Variants of a minibinder against an HTH marR-type domain-containing protein

The starting design was a helical minibinder of 94 residues, modelled with its first helix lying across an acidic surface of the target, an HTH marR-type domain-containing protein. All structures were predicted, and every outcome was computed from their interfaces rather than measured.

Target sequence: MPDTDLSSYLAWLIASAHRQMKLSLAQLTAEEGVNEEHWRILHAVSDEAGHSMSELAAQVLLNLPALTKNVDKLVSRGLVLRSADDYDSRKVLIFITDRGIKLLARLQPGVDAHHAAIEEALGPRNAKQLKRLLERFIEESGPR

Starting binder sequence: SEERKEEKKALKEMRRAVRRGKYELKRGKGDLEDYKKELKKIYFILKEMFPDEESKEFKELEKIDIDKAEEFTTEEAFELAKAIGKAINVLLER

Predicted structure:
């Protein structure tokens, strides 16, 4: 098995596709001085509700150390803020700021075009089917 | 159980709504009257879902005169929101 081409595995194809999509999106977000992981965090907190670090880590698919580093950067840029939870002062909530909302709004047309281009390249029917298959796999694999 | 999973989901959604409304008001973007109505709705949903709950946090919530919630000031609404949040937290930990 060590001589098996990694590109023949579904997991490798998914990881490679994700890396390519992440790099393409990074070109768009770089104009605002943020990366794709920063964008995911901003999008997740854009509901303007407080998110705990553990909830946010799960939502944006980052481990806690990586999330902390990314949140620190976003705080230094004034794009998010930390606030203590009113009923559990040991818990920290992450909120998007007005500056964060405005940055996300400036990125939105490019992000929409980026995702639309991916779906056009696959064909809308194929893209819909692929999404459905991935969702089913994720559900059947259970919790992480 | 499946029923407990749906209970937790509803509790988390209510907690999120309570948090969002407070944040919006503190930023001058929310509507106090809408927030008070939402808090009152959540209060009654919690009482319906957990009619026999005896925790300290839930009993403190029940002491609030909810029939006067529509007349609450911003500060009074935030106190109601805090009491709701504490009750939800205890219910999530059951």
């Amino acid at each position: 098995m060590p001589d098996t081409d990694l590109s023949s595995y579904l997991a490798w194809l998914i990881a490679s596709a994700h890396r390519q999509m992440k790099l393409s999106l990074a070109q768009l977000t770089a104009e605002e001085g943020v990366n794709e992981e920063h964008w995911r965090i901003l999008h997740a907190v854009s509901d303007e509700a407080g998110h705990s670090m553990s909830e946010l880590a799960a939502q944006v698919l980052l481990n806690l150390p990586a999330l902390t580093k990314n949140v620190d950067k976003l705080v230094s840029r004034g794009l998010v803020l930390r606030s203590a939870d009113d009923y559990d002062s040991r818990k920290v909530l992450i909120f998007i700021t007005d500056r964060g909302i405005k940055l996300l709004a400036r990125l939105q047309p490019g992000v929409d075009a980026h995702h639309a281009a991916i779906e056009e390249a696959l064909g809308p029917r194929n893209a819909k089917q692929l999404k459905r298959l991935l969702e089913r796999f994720i559900e059947e694999s259970g919790p992480r | 159980s499946e029923e407990r999973k749906e209970e937790k989901k509803a509790l988390k959604e209510m907690r999120r709504a309570v948090r969002r409304g407070k944040y919006e008001l503190k930023r001058g973007k929310g509507d106090l009257e809408d927030y008070k109505k939402e808090l009152k709705k959540i209060y009654f949903i919690l009482k319906e879902m957990f009619p026999d709950e005896e925790s300290k946090e839930f009993k403190e919530l029940e002491k609030i005169d909810i029939d006067k919630a529509e007349e609450f000031t911003t500060e009074e609404a935030f106190e109601l929101a805090k009491a709701i949040g504490k009750a939800i937290n205890v219910l999530l930990e059951r």

Along that helix, binder Arg15, Arg16, Arg19 and Lys22 formed salt bridges with target Glu55, Asp47, Asp85 and Asp86, respectively. Binder Arg20 hydrogen-bonded to the target backbone, Tyr23 rested against target Glu48 and Phe95, and Glu24 lay near the like charge of target Glu48. Binder Arg27 paired with target Glu48 and Asp98, and Lys29, in the following loop, shared that aspartate. From the fourth helix, binder Lys86 leaned on target Tyr87. Each variant was made from and compared with the best design so far, called the reference.

The first variant changed binder arginine 19 to valine and lysine 29 to arginine. Arg19 had bridged to target Asp85 and lain against target Leu93, while Lys29 had paired with target Asp98. The mutations were predicted to weaken binding and were not kept. No reliable binding pose emerged. Valine lacks the length and charge to pair with the aspartate, although its effect was not separated from that of the loop mutation.

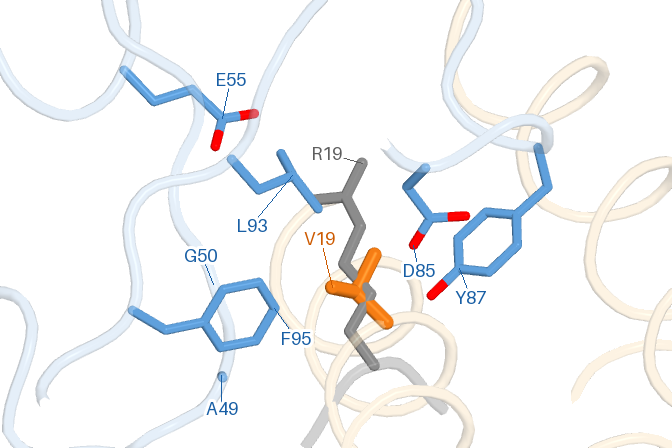
Binder arginine 19 (gray) to valine (orange), with target residues including Asp85, Tyr87 and Leu93 in blue. The close-ups each come from a single predicted structure, whose polar contacts are dashed; only those that persist from model to model count as bonds in the text.

At the same positions, arginine 19 to tryptophan and lysine 29 to histidine replaced partners of target Asp85 and Asp98. By the model, this variant was less likely to bind. Its placement was uncertain, perhaps because neither tryptophan nor a mostly neutral histidine supplies the charge for a salt bridge.

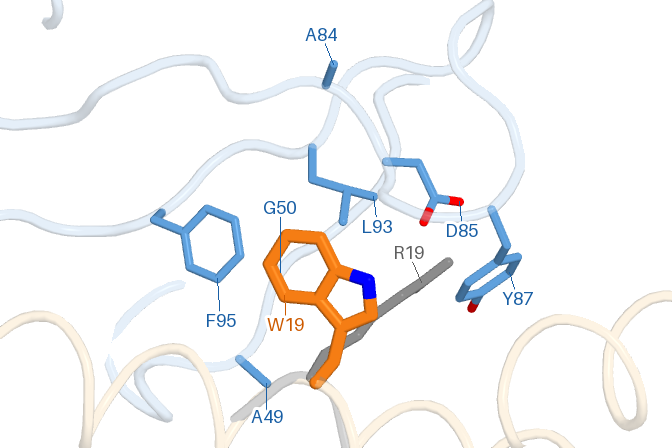
Binder arginine 19 to tryptophan, overlaid on the reference pose near target Asp85, Leu93 and Phe95.

Tyrosine 23 to glutamate altered a binder residue that had contacted target Glu48 and Phe95 and hydrogen-bonded to the backbone of target Ile96. The modelled interface deteriorated, leaving no dependable contacts to inspect. The mutation probably sacrificed aromatic packing while bringing a negative charge to an acidic patch.

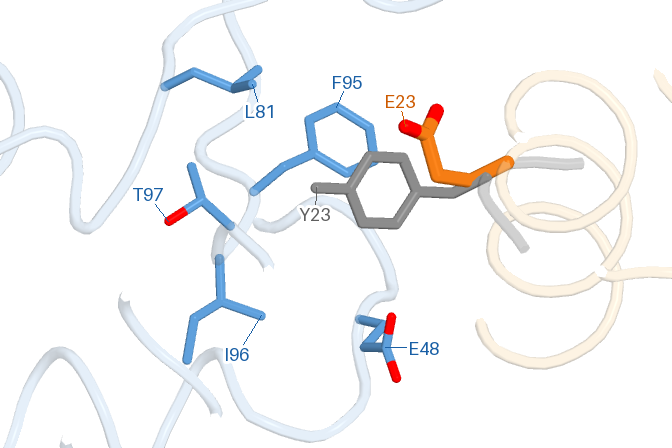
Binder tyrosine 23 to glutamate, beside target Glu48, Phe95 and Ile96.

Arginine 19 to glutamine was combined with arginine 20 to glutamate. Binder Arg19 had paired with target Asp85, and Arg20 had bonded to the backbone of target Asp47 while touching target Ala49. The combination was expected to hurt. The model could not settle on an arrangement, plausibly because the helix had lost much of its attraction to the target's acidic loops.

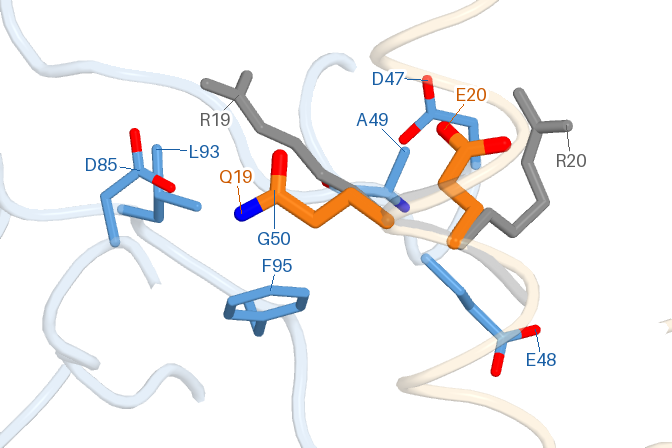
Binder arginine 19 to glutamine and arginine 20 to glutamate, overlaid on the reference pose near target Asp47, Ala49 and Asp85.

Another variant carried arginine 16 to leucine and arginine 27 to lysine. The former arginine had engaged target Asp47 and Ala49, and the latter target Glu48 and Asp98. Weaker binding was predicted, with no trustworthy pose. Leucine cannot form a salt bridge, and lysine may span neighbouring carboxylates less readily than arginine, so either mutation could have contributed.

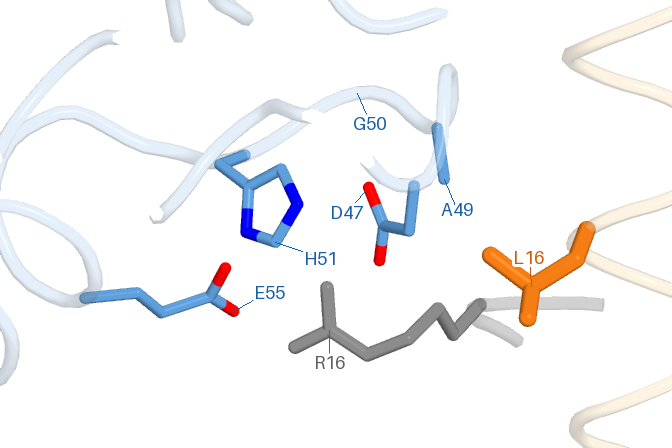
Binder arginine 16 to leucine, with target Asp47, Ala49 and Glu55.

Arginine 20 to asparagine came with asparagine 89 to histidine. Binder Arg20 had reached the backbone of target Asp47, whereas Asn89, on the fourth helix, had only grazed target Tyr87. The model judged binding less likely and left the new contacts unresolved. Asparagine may have been too short for the backbone hydrogen bond, but neither mutation was tested alone.

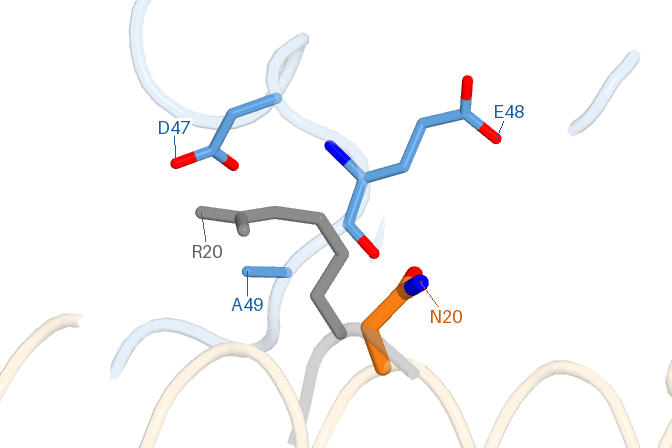
Binder arginine 20 to asparagine, beside target Asp47, Glu48 and Ala49.

Arginine 19 to proline replaced the side chain that had met target Asp85 and Leu93. This was predicted to weaken binding, and the starting design remained the reference. The binder could not be placed reliably. Besides removing the charge, proline probably disturbed the first helix, since it has no backbone amide hydrogen to donate.

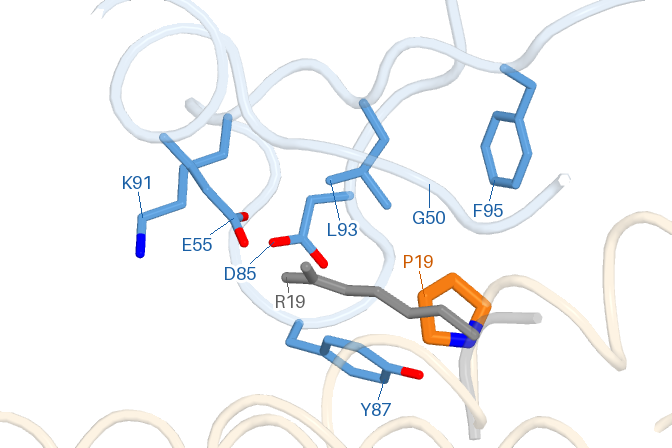
Binder arginine 19 to proline, near target Asp85, Lys91 and Leu93.

Glutamate 6 to arginine and arginine 16 to lysine were introduced together on the first helix. Binder Glu6 had made no consistent contact, while Arg16 had paired with target Asp47 and touched target Ala49. The modelled interface improved greatly, and the variant became the reference, carrying both mutations forward. The contacts did not explain the gain, as Lys16 kept the same partners and Arg6 acquired none. A more positive binder may have suited the acidic site, or lysine may have fitted better, but neither mutation could be credited alone.

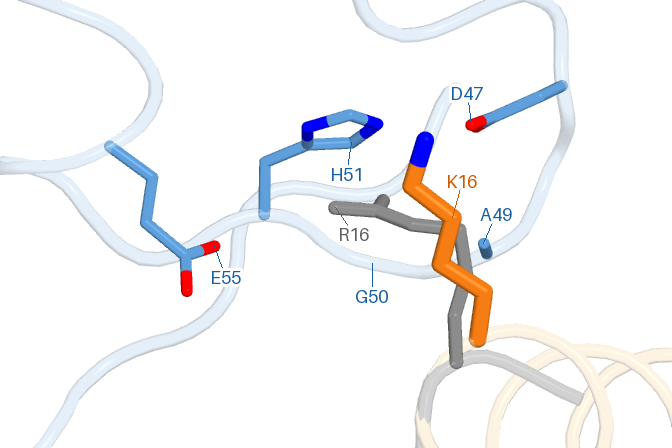
Binder arginine 16 to lysine, with target Asp47, Ala49 and His51.

Tyrosine 23 to valine was paired with lysine 82 to arginine. Binder Tyr23 had engaged target Glu48, Phe95 and Ile96, and Lys82, on the fourth helix, had rested on target Tyr87. The pair was expected to hurt considerably. No convincing complex was obtained. Valine probably could not replace the ring's packing or its reach to the target backbone, though a cost at position 82 remained possible.

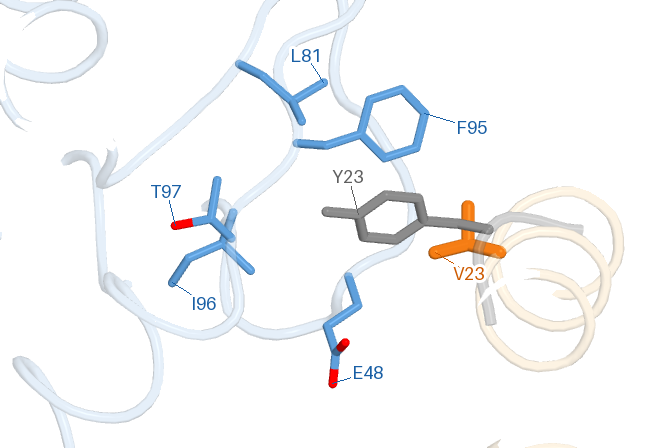
Binder tyrosine 23 to valine, near target Glu48, Phe95 and Ile96.

Arginine 27 to tyrosine changed the binder residue that had bridged target Glu48 and Asp98. Predicted binding weakened sharply, and the pose became uncertain. An uncharged ring presumably could not stand in for a positive group between these acids.

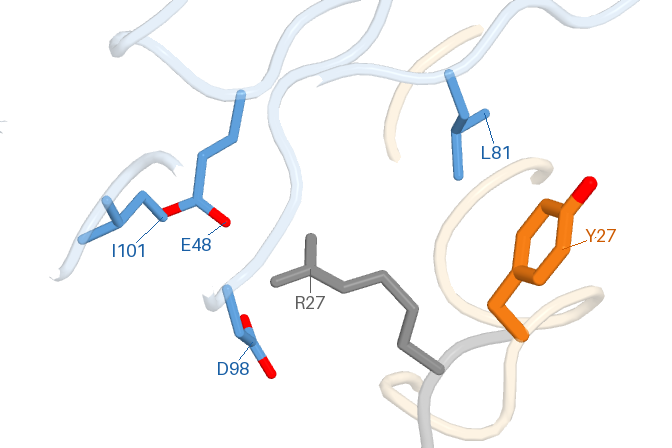
Binder arginine 27 to tyrosine, with target Glu48, Asp98 and Ile101.

Glutamate 24 to arginine involved a first-helix residue that had lain near target Glu48 in the starting design but had no persistent contact in the current reference. By the model, the variant was far more likely to bind, and it became the reference. Binder Arg24 lay against target Glu48 and formed a salt bridge with it. Reversing the charge probably turned an unfavourable neighbour into a partner, outweighing any cost from binder Arg19 again approaching the positive target Lys91.

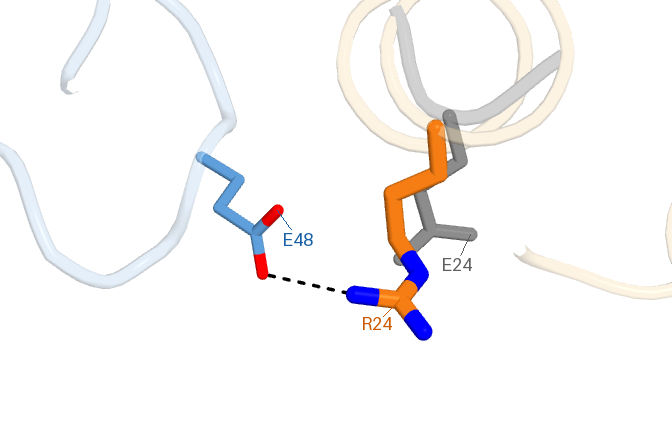
Binder glutamate 24 to arginine, beside target Glu48.

Arginine 19 to histidine was then combined with arginine 24 to proline. Binder Arg19 had contacted target Ala49, Leu93 and Asp85, and Arg24 had paired with target Glu48. The modelled interface deteriorated severely and had no well-defined geometry. Lost salt bridges and a distorted helix were both plausible causes.

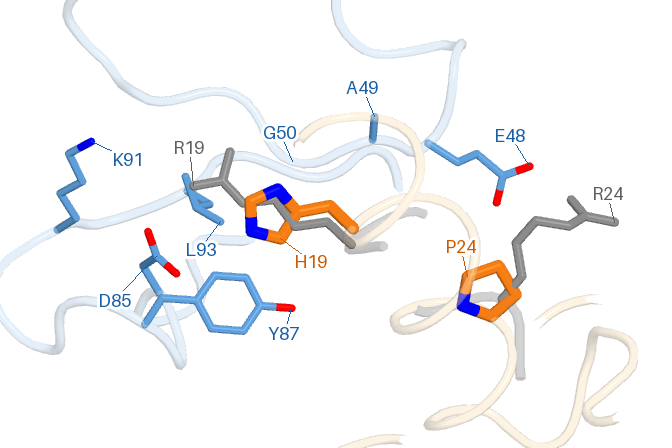
Binder arginine 19 to histidine and arginine 24 to proline, with target Glu48, Asp85 and Leu93.

Arginine 20 to proline exchanged a residue that had bonded to the backbone of target Asp47 and lain along target Glu48 and Ala49. Much weaker binding was predicted. Without a dependable pose, the loss of those contacts could not be distinguished from likely damage to the helix.

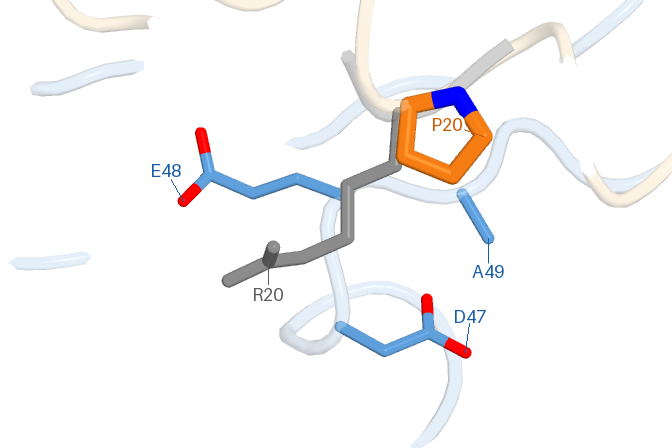
Binder arginine 20 to proline, near target Asp47, Glu48 and Ala49.

Lysine 16 to isoleucine altered the binder residue that had paired with target Asp47 and touched target Ala49. The mutation was expected to hurt substantially. Ile16 still touched the alanine, but the salt bridge was gone, suggesting that nonpolar contact alone was insufficient here.

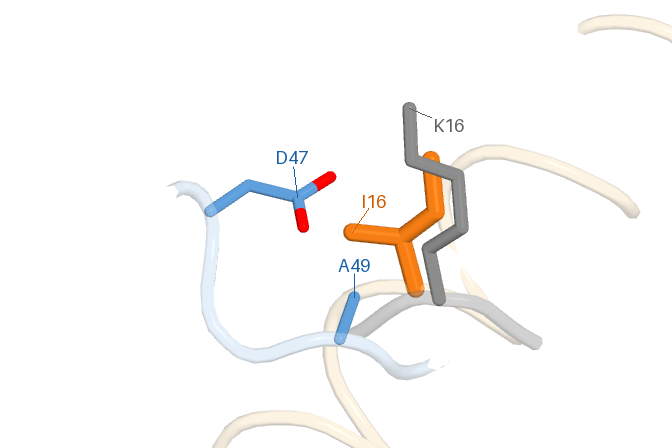
Binder lysine 16 to isoleucine, beside target Asp47 and Ala49.

Lysine 22 to arginine replaced a side chain that had lain against target Asp86 in a salt bridge. Predicted binding was essentially unchanged, and the reference kept its lysine. Arg22 made the same contacts, so either positive residue appeared adequate.

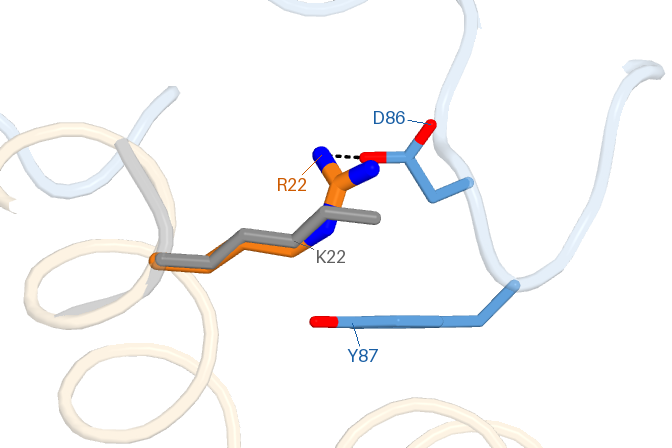
Binder lysine 22 to arginine, with target Asp86 and Tyr87.

Arginine 19 to tryptophan was also tried with arginine 20 to isoleucine. These arginines had held target Asp85 and the backbone of target Asp47, respectively, and both had touched target Ala49. The model found the variant far less likely to bind and gave no reliable placement. Hydrophobic bulk seemed a poor substitute for their charge and hydrogen bonding.

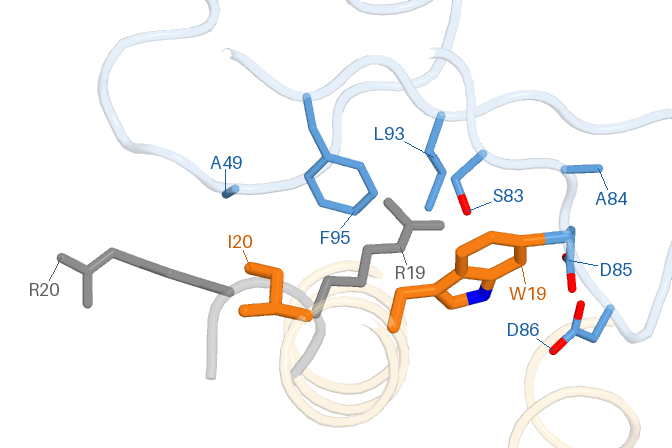
Binder arginine 19 to tryptophan and arginine 20 to isoleucine, near target Ala49, Asp85 and Leu93.

Valine 18 to phenylalanine enlarged a first-helix residue that had rested against target Tyr87. The modelled interface deteriorated. Phe18 still met the tyrosine, so the contacts offered no clear explanation, although the larger ring may have fitted the space less well.

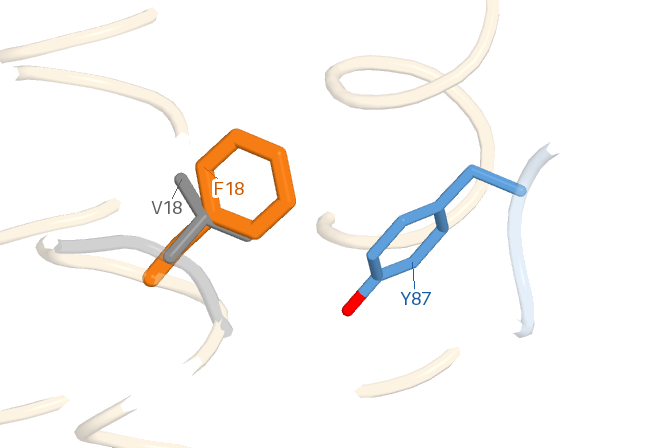
Binder valine 18 to phenylalanine, beside target Tyr87.

Phenylalanine 72 to tyrosine accompanied asparagine 89 to arginine. Binder Phe72, in a loop, had made no regular target contact, and Asn89 had only brushed target Asp85, Tyr87 and Asp88. The pair was expected neither to help nor to hurt and was not retained. Tyr72 found no lasting partner. Arg89 hydrogen-bonded to the backbone of target Tyr87 and lay against target Asp88, but its nearness to the positive target Arg90 may have offset those gains.

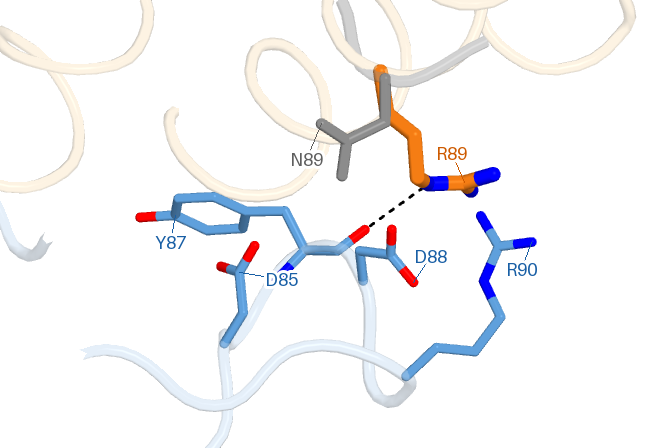
Binder asparagine 89 to arginine, with target Tyr87, Asp88 and Arg90.

The best design overall carried glutamate 6 to arginine, arginine 16 to lysine and glutamate 24 to arginine. Its interface was predicted with confidence, and by the model it was far more likely to bind than the starting design.

Final binder sequence: SEERKREKKALKEMRKAVRRGKYRLKRGKGDLEDYKKELKKIYFILKEMFPDEESKEFKELEKIDIDKAEEFTTEEAFELAKAIGKAINVLLER

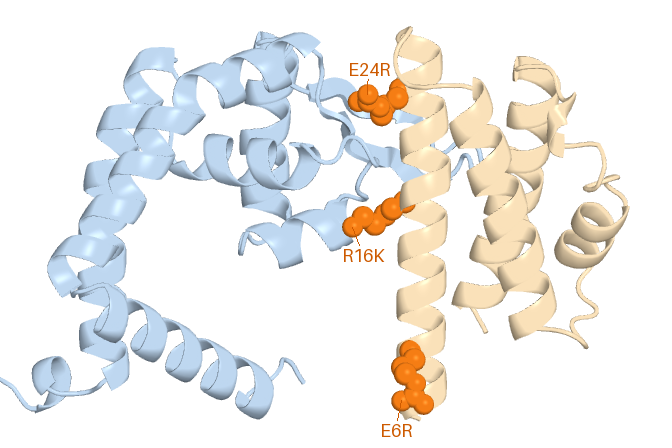
The final complex, with the target in pale blue, the binder in pale orange and the side chains that differ from the start as orange spheres.

Against this target, the predictions favored an unbroken helix presenting long, positive side chains. The main pairings were binder Lys16 with target Asp47, Arg19 with target Asp85, Arg24 with target Glu48, and Arg27 with target Glu48 and Asp98. Either lysine or arginine served at binder position 22, while Arg15 and Lys29 added salt bridges whose separate value was untested. The model also preferred binder Arg20 for reaching the target backbone, Tyr23 for combining aromatic packing with a hydrogen bond, and the compact Val18 over phenylalanine beside target Tyr87. It disfavored proline in the first helix, acidic residues facing target Glu48, and variants that traded the central positive charges for neutral or hydrophobic side chains.